# Designing a minibinder for a HicB-like antitoxin domain

The target is the HicB-like antitoxin of toxin-antitoxin system domain-containing protein from Atribacterota.

Target sequence: MKKNGKKQYIVVTHVIKKENDQYVATCPEFNVSSFGETVEEANDNLKEAILLYLEGIEELKIRDQIFKEKSIATYTSKPKSIINDYKFEKKLGNQPFIKKEPLRVALWK

Starting binder sequence: RRRAILEIFLDLIKEVDDLDEFVEQARALLRRELDEDDPDYDRIVQEFISIVVSIFQEYRELQQ

Predicted starting complex, target first:
């Protein structure tokens, strides 16, 4: 089945912290969390969790309202990733690192 | 499999309006659908509960 042919992207925040022997990744915009043994695993798991969240709010027909309330902009081309605090360091003890990741929302409307 | 489970939760979100009751029912549903003896069970449940609680709270706020 062919979609509308339009692609939409949003930019969401990934906050990744080391906790004990694992990493916790959180998306504060959507209050979704995930875990992993590495930063990359936690981030990838969070991406999947965010995608599932987006599927849910789309099915409930509340996505546009949530995006409006949270001031989430949509883009037709992929925005650049932005790393807050300008440090992407693996030596972060209890300090989180924060990055803004583009996410494709390949849902029409 | 994850999408099928999500659809069951979306029905529950529409039927239950109390957060504590929703979480209790959501955990019970996951206990039925997942293998409790899976060493990853607690992590999977925690991750999925995070997702559906977030959706639940947004849905209920918009219904007010």
């Amino acid at each position: 089945m062919k979609k509308n042919g339009k692609k939409q992207y949003i930019v969401v925040t990934h906050v990744i912290k080391k906790e004990n022997d694992q990493y916790v990744a959180t998306c504060p915009e959507f209050n979704v969390s995930s875990f992993g043994e590495t930063v990359e695993e936690a981030n990838d798991n969070l991406k999947e969790a965010i995608l599932l969240y987006l599927e849910g709010i789309e099915e409930l027909k509340i996505r546009d309202q949530i995006f409006k309330e949270k001031s989430i902009a949509t883009y037709t081309s992929k925005p650049k990733s932005i790393i807050n605090d300008y440090k992407f360091e693996k030596k972060l003890g209890n300090q989180p690192f924060i990055k803004k990741e583009p996410l494709r929302v390949a849902l029409w409307k | 499999r994850r999408r099928a489970i999500l659809e069951i939760f979306l029905d529950l979100i529409k039927e239950v309006d109390d957060l504590d009751e929703f979480v209790e029912q959501a955990r019970a549903l996951l206990r039925r659908e997942l293998d409790e003896d899976d060493p990853d069970y607690d992590r999977i449940v925690q991750e999925f509960i995070s997702i559906v609680v977030s959706i639940f709270q947004e849905y209920r706020e918009l219904q007010q």

All structures and binding effects described here are computed predictions, and none has been measured.

## Step 1: I51V

Problem: What happens when Ile51, in the binder's third helix, is shortened to valine?

Solution: I51V is predicted to improve binding, and this design becomes the running best. Valine keeps isoleucine's contacts with the target's Ala49, Leu52 and Tyr53. Nearby, the binder's Arg43 now reaches target Asn45, and its Glu47 reaches target Ala49. The smaller side chain may let the helix settle closer while still covering this hydrophobic patch.

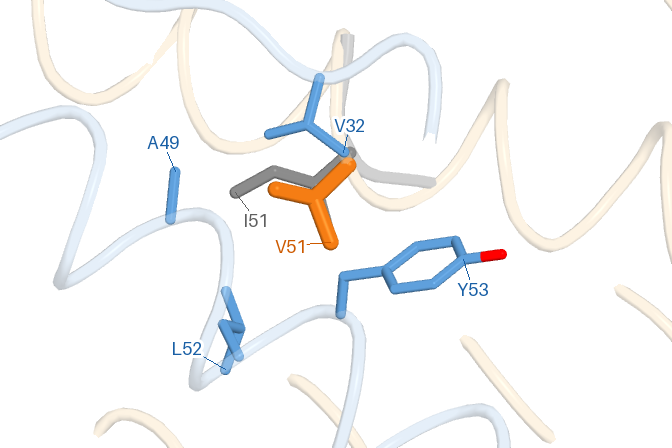
I51V beside target Val32, Ala49, Leu52 and Tyr53, with the old side chain in gray, the new one in orange and target residues in blue. Only one of the repeated predictions is pictured each time, with dashes for its possible hydrogen bonds; the text goes by what most predictions agree on, which may be fewer bonds.

## Step 2: R2A, E58D and Q63L

Problem: How does the binder respond to R2A in its first helix, together with E58D and Q63L in its third?

Solution: Predicted binding is about the same, so the running best stays. Like glutamate, the binder's Asp58 meets target Ile66 and forms a salt bridge with target Lys70. It also hydrogen-bonds to target Tyr53 and is no longer close to the like charge of target Glu69. Alanine gives up Arg2's faint contact with target Leu52, and position 63 makes no lasting contact either way. These changes could be individually minor or could offset one another.

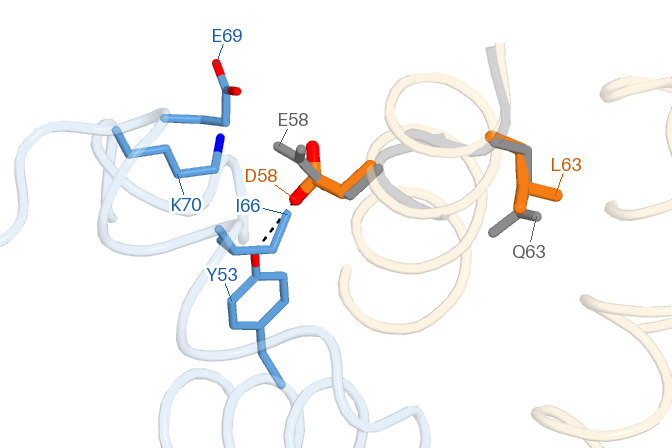
E58D and Q63L, with target Tyr53, Ile66, Glu69 and Lys70.

## Step 3: S54A

Problem: What follows from removing the hydroxyl of Ser54 in the binder's third helix?

Solution: S54A leaves predicted binding essentially unchanged and is not kept. Serine hydrogen-bonds to the backbone of target Phe30 and rests against target Tyr53, while alanine retains only the tyrosine contact. The bond seems dispensable, perhaps because a hydroxyl must give up bonds to water to form it.

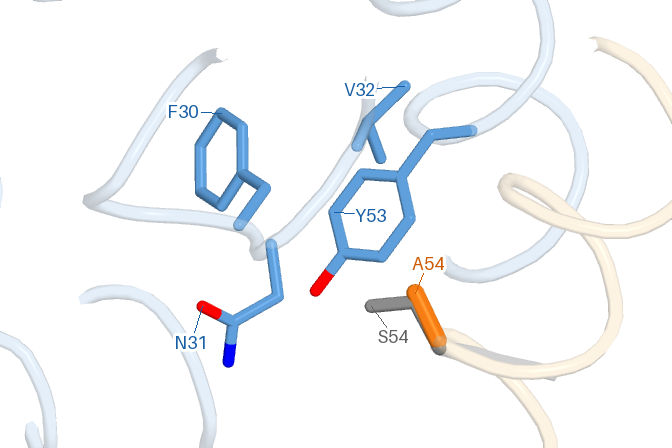
S54A near target Phe30, Asn31, Val32 and Tyr53.

## Step 4: K14N, V51F and E58W

Problem: What is the effect of K14N in the binder's first helix, combined with V51F and E58W in its third?

Solution: The combination is predicted to weaken binding greatly and is discarded. No reliable bound arrangement emerges, so the new contacts are unknown. Previously, the binder's Lys14 only grazed target Leu60, Val51 sat in the hydrophobic patch, and Glu58 paired with target Lys70. Crowding by the aromatic rings and loss of the charge pair are plausible causes, but they cannot be separated here.

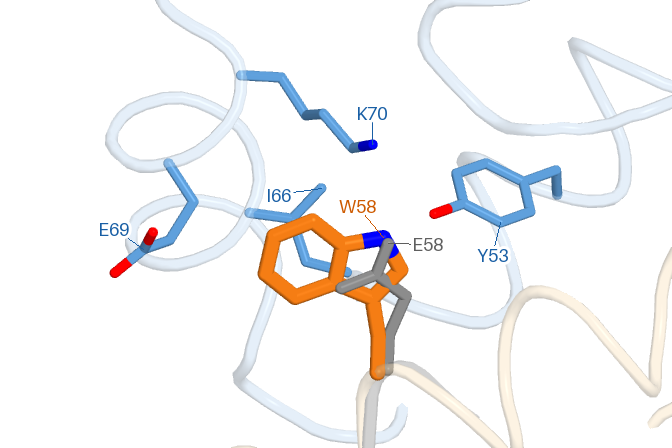
E58W, with target Tyr53, Ile66, Glu69 and Lys70.

## Step 5: V51L

Problem: How does leucine compare with valine at binder position 51?

Solution: V51L is predicted to impair binding, and valine stays. Leucine still meets target Leu52 and Tyr53 but trades Ala49 for Val32. The contacts that the binder's Arg43 and Glu47 gained in step 1 disappear, as does the hydrogen bond from its Ser50 to the backbone of target Ser33. Although binder Lys14 gains contact with target Leu60, the longer side chain probably disturbs the seating of the third helix.

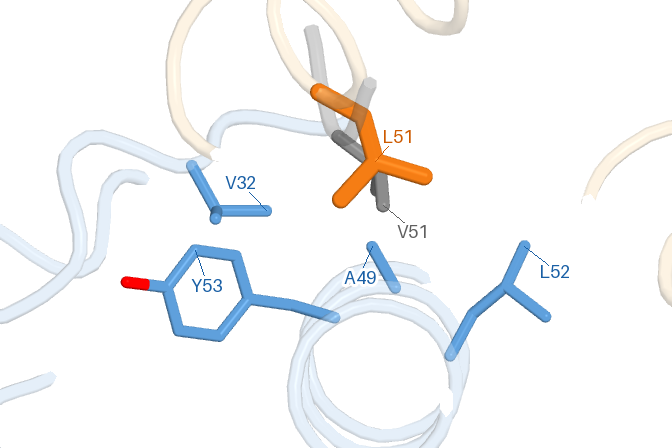
V51L among target Val32, Ala49, Leu52 and Tyr53.

## Step 6: I44L

Problem: What does exchanging Ile44 for leucine do in the binder's third helix?

Solution: I44L makes no appreciable difference to predicted binding, and the running best is retained. Neither side chain makes sustained contact with the target, so this conservative swap has little to alter at the interface.

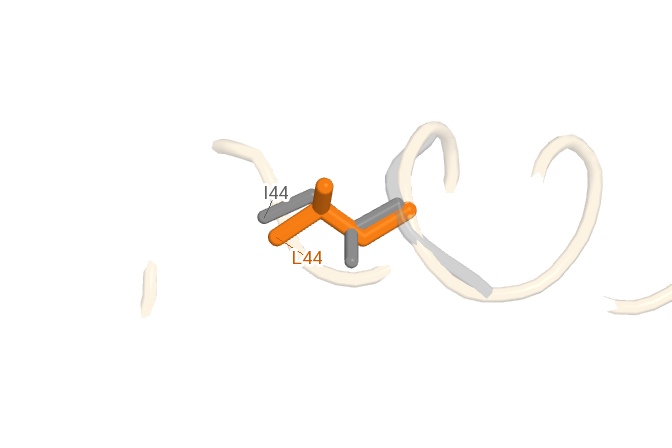
I44L, with no target residue close enough to be drawn.

## Step 7: F48H, S54A and I55F

Problem: How does the binder fare with F48H, S54A and I55F, all in its third helix?

Solution: Together they are predicted to impair binding severely and are dropped. His48 keeps phenylalanine's contact with target Leu52 but is more polar. Phe55 touches target Tyr53 and Gly56, yet misses Ile57, which isoleucine reached. The binder's Leu10 also loses target Gly56, and its Tyr59 loses target Ile62. S54A again removes the bond to target Phe30, but it was tolerated alone. Suspicion therefore falls on the polar histidine, the bulky Phe55, or both.

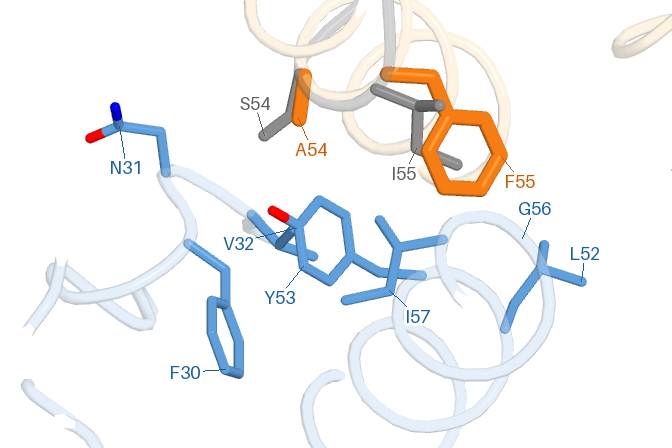
I55F and S54A, with target Phe30, Tyr53, Gly56 and Ile57 among the residues drawn.

## Step 8: L10A

Problem: What happens when Leu10, in the binder's first helix, is trimmed to alanine?

Solution: Predicted binding holds about level with L10A, which is not carried forward. Leucine spans the target's Gly56, Glu59 and Leu60, whereas alanine reaches only Leu60. The salt bridge between binder Arg3 and target Glu55 also goes. However, the binder's Ile13 and Lys14 now lean on target Leu60, which may compensate.

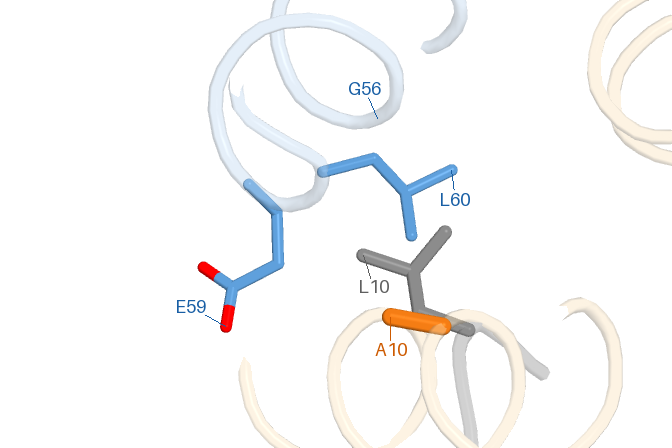
L10A opposite target Gly56, Glu59 and Leu60.

## Step 9: L6T, L10V and E61D

Problem: What comes of L6T and L10V in the binder's first helix, along with E61D in its third?

Solution: The set is predicted to have little effect on binding, so the running best stands. Thr6 only brushes target Leu52 and Glu55, where leucine made fuller contact. Val10 keeps target Glu59 and Leu60 but loses Gly56, and position 61 stays off the interface. As in step 8, binder Arg3 loses its salt bridge while Ile13 and Lys14 pick up target Leu60. The first helix appears to have alternative ways of resting on the target.

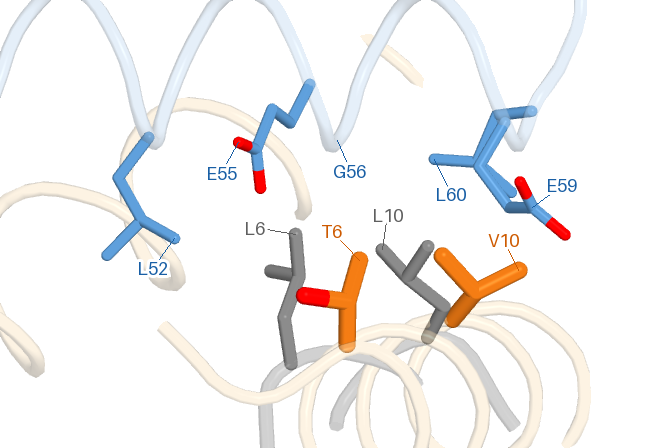
L10V and L6T facing target Leu52, Glu55, Gly56, Glu59 and Leu60.

## Step 10: Q46N

Problem: How does shortening Gln46 to asparagine affect the binder's third helix and its hold on the target?

Solution: Q46N is predicted neither to strengthen nor to weaken binding noticeably, and glutamine remains. Glutamine lies against the ring of target Phe35, which the shorter asparagine scarcely reaches. That contact seems to contribute little.

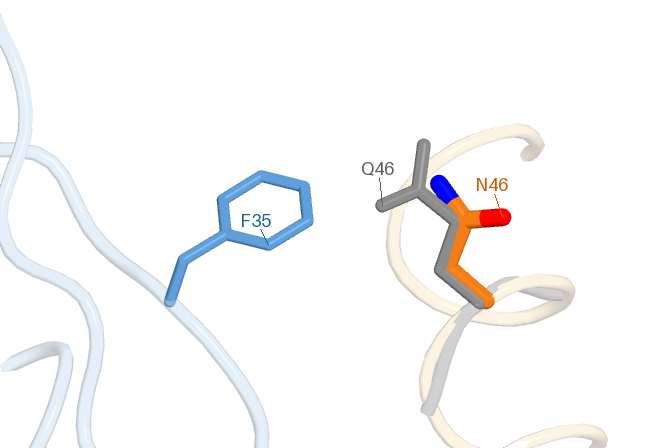
Q46N beside target Phe35.

## Step 11: L10Q

Problem: What if binder position 10 carries polar glutamine in place of leucine?

Solution: With L10Q, predicted binding is much as before, and leucine is retained. Glutamine keeps target Leu60 but loses Gly56 and Glu59. New contacts join binder Arg2 to target Leu52, binder Ile13 to target Leu60, and binder Ser54 to target Asn31. Taken with the alanine and valine variants, this suggests that position 10 is undemanding in both size and polarity.

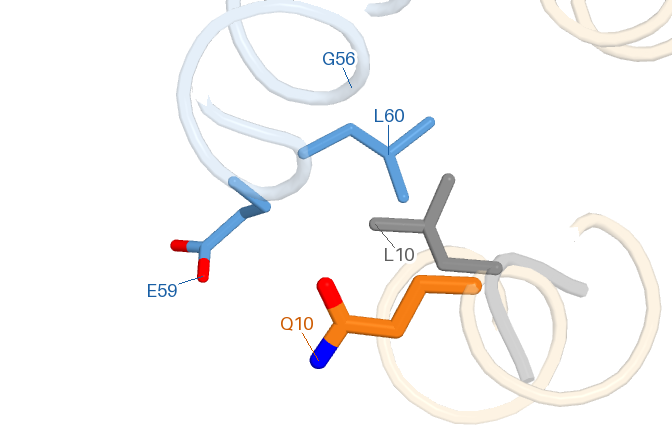
L10Q near target Gly56, Glu59 and Leu60.

## Step 12: S54F

Problem: What results from replacing the binder's Ser54 with phenylalanine?

Solution: S54F is predicted to weaken binding sharply and is set aside. The ring touches target Phe30, Asn31 and Tyr53, but serine's backbone hydrogen bond is gone. Further along the helix, binder Ser50 loses its bond to the backbone of target Ser33, and binder Gln46 leaves target Phe35. Gains elsewhere, including a hydrogen bond from binder Glu58 to target Tyr53, do not make up the difference. Since alanine also lacks the hydroxyl and is tolerated, bulk is the likely cause.

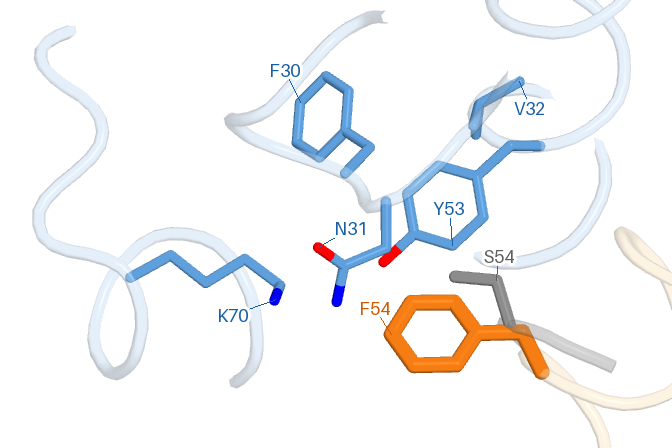
S54F with target Phe30, Asn31, Val32, Tyr53 and Lys70.

## Step 13: R3K, I55L and E58Y

Problem: How do R3K in the binder's first helix and I55L and E58Y in its third act together?

Solution: This combination is predicted to impair binding and is not adopted. Lys3 forms a salt bridge with target Glu59, whereas arginine paired with Glu55. Leu55 keeps isoleucine's contacts and adds target Leu60. Tyr58 lies against target Ile62, Ile66 and Glu69 and hydrogen-bonds to the last, but has no salt bridge to Lys70. Binder Tyr59 also loses target Ile62. The missing charge pair may matter, though no single substitution can be blamed.

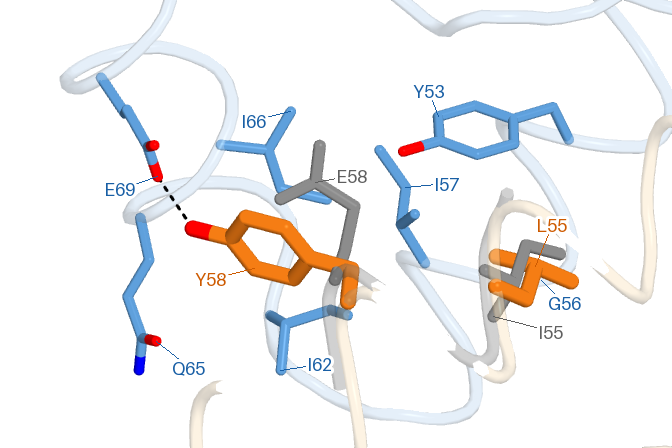
E58Y and I55L, with target Tyr53, Ile57, Ile62, Ile66 and Glu69 among the residues drawn.

## Step 14: E58L

Problem: What does leucine do in place of the binder's Glu58, with nothing else changed?

Solution: E58L is predicted to weaken binding, so glutamate stays. Leucine preserves the contact with target Ile66 and removes the like-charge encounter with target Glu69. It also forfeits the salt bridge to target Lys70, and binder Tyr59 again loses target Ile62. An acidic side chain here seems worth more than the repulsion it may incur.

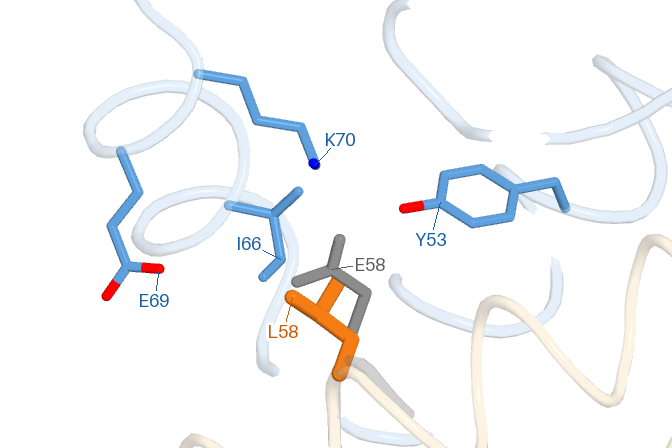
E58L near target Tyr53, Ile66, Glu69 and Lys70.

## Step 15: V51I, I55M and E58L

Problem: What is the outcome of combining V51I, I55M and E58L in the binder's third helix?

Solution: A large loss of binding is predicted, and the running best is unchanged. Ile51 touches the same target residues as valine. Met55 keeps target Tyr53, Gly56 and Ile57 and adds Leu60, while Leu58 again lacks the salt bridge to target Lys70. V51I reverses step 1 and E58L was unfavorable alone, so their costs may add up. Methionine's own share is unknown.

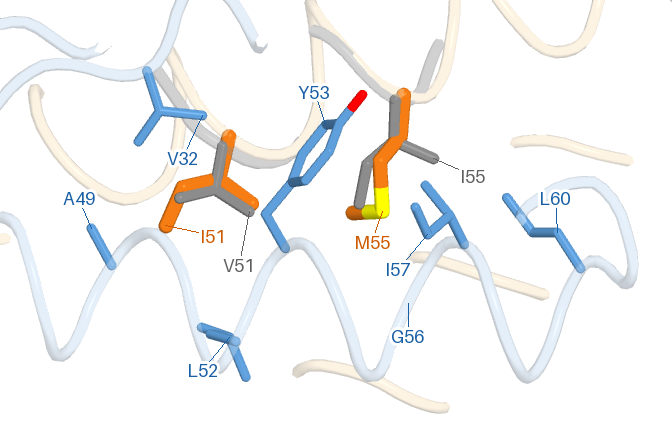
I55M and V51I, with target Ala49, Leu52, Tyr53, Gly56, Ile57 and Leu60 among the residues drawn.

## Step 16: V51Y

Problem: How does the binder fare with tyrosine replacing Val51?

Solution: V51Y is predicted to impair binding greatly, and valine is kept. Tyrosine retains target Ala49, Leu52 and Tyr53 and adds Val32, but its neighbors suffer. Binder Arg43 loses target Asn45, binder Glu47 loses target Ala49, and binder Phe48 loses target Leu52. Despite new contacts from the first helix, the ring probably props the third helix away from the target, consistent with the preference for valine over isoleucine and leucine.

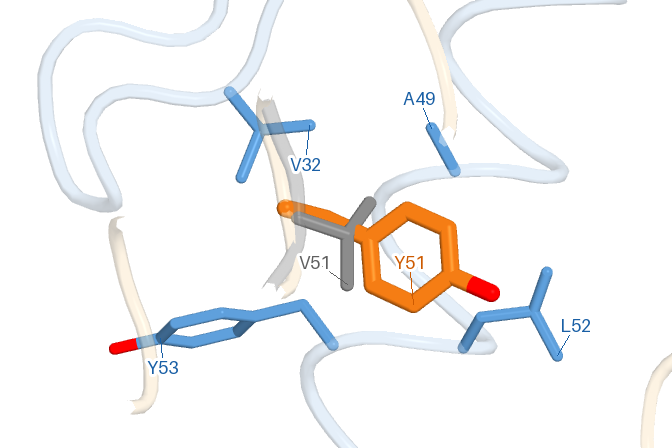
V51Y among target Val32, Ala49, Leu52 and Tyr53.

## Step 17: F9L, L29I and E58D

Problem: What happens with F9L, L29I and E58D, in the binder's first, second and third helices respectively?

Solution: The trio is predicted to strengthen binding and becomes the running best, with all three carried forward alongside I51V. Asp58 keeps target Ile66 and the salt bridge to Lys70, adds a hydrogen bond to Tyr53, and avoids Glu69. Binder Leu62 gains target Ile66, although binder Glu47 now approaches the like charge of target Glu48.

Positions 9 and 29 have no stable target contacts before or after, so any effect is presumably through the binder's own fold. Aspartate is a tempting explanation, but it made the same contacts in step 2 with no net gain. The credit belongs to the combination.

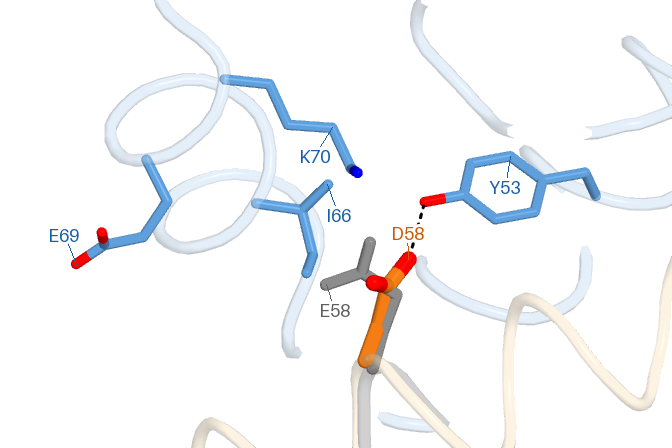
E58D with target Tyr53, Ile66, Glu69 and Lys70.

## Step 18: Q46E

Problem: What does a negative charge in place of the binder's Gln46 do?

Solution: Q46E leaves predicted binding near that of the new running best and is not kept. Glutamate only skims target Phe35, against which glutamine rested. As with asparagine, loosening this contact appears to cost little.

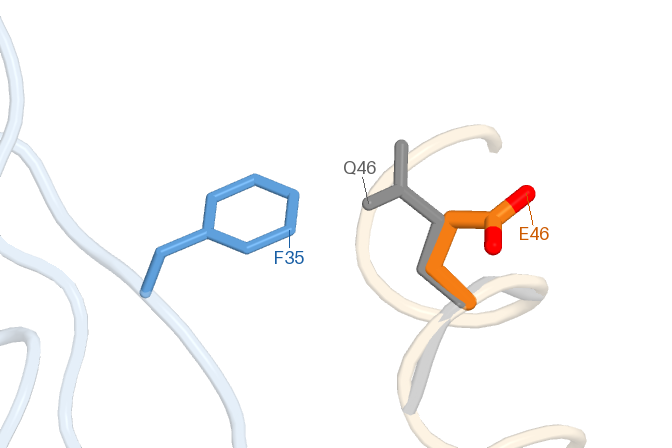
Q46E beside target Phe35.

## Step 19: I8L, E33D and E36P

Problem: How does the binder respond to I8L in its first helix, E33D in its second and E36P in a loop?

Solution: No clear change in binding is predicted, and the running best stays. None of these positions engages the target steadily before or after substitution, which fits the lack of effect.

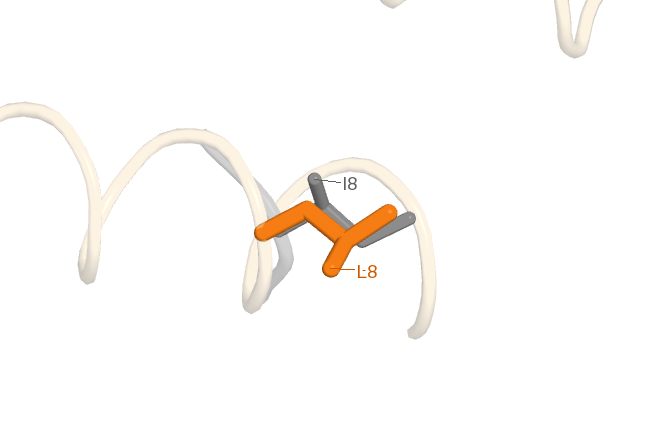
I8L, with no target residue near enough to be drawn.

## The resulting design

The best design overall comes from step 17 and carries F9L, L29I, I51V and E58D. It is predicted to improve binding over the starting design, and its interface is modelled with confidence.

Final binder sequence: RRRAILEILLDLIKEVDDLDEFVEQARAILRRELDEDDPDYDRIVQEFISVVVSIFQDYRELQQ

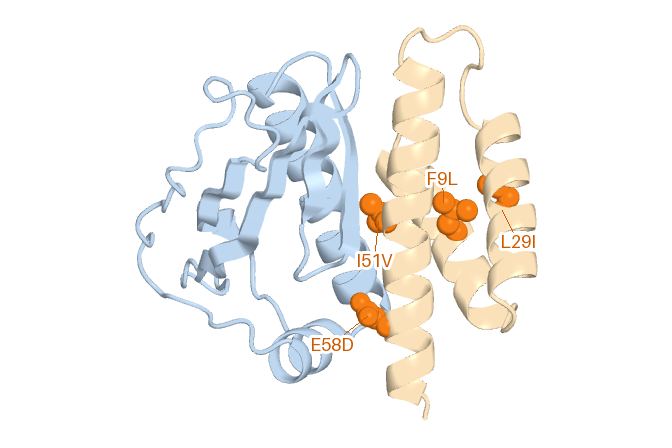
The whole final complex, with the target in pale blue, the binder in pale orange and side chains that differ from the start as orange spheres.

## What this target wants from a binder

The predictions favor a binder whose third helix fits closely against the target's hydrophobic surface around Ala49, Leu52, Tyr53 and Ile57. Binder position 51 does best with compact valine, while isoleucine and leucine fare worse and tyrosine far worse. Position 54 should stay small, with serine or alanine, and avoid phenylalanine. Binder Phe48 and Ile55 are prudent to keep, although the evidence comes only from combined substitutions.

At binder position 58, the predictions favor an acid that pairs with target Lys70. Aspartate also reaches target Tyr53, though its advantage over glutamate is never isolated. In the final model, binder Glu47 and Ser50 hydrogen-bond to target Ser34 and Ser33, and binder Tyr59 and Leu62 meet target Ile62, but these positions are untested.

Binder positions 6, 10 and 46 appear more forgiving. The main things to avoid are extra bulk at 51 and 54 and loss of the negative charge at 58, even when the new side chain touches more of the target.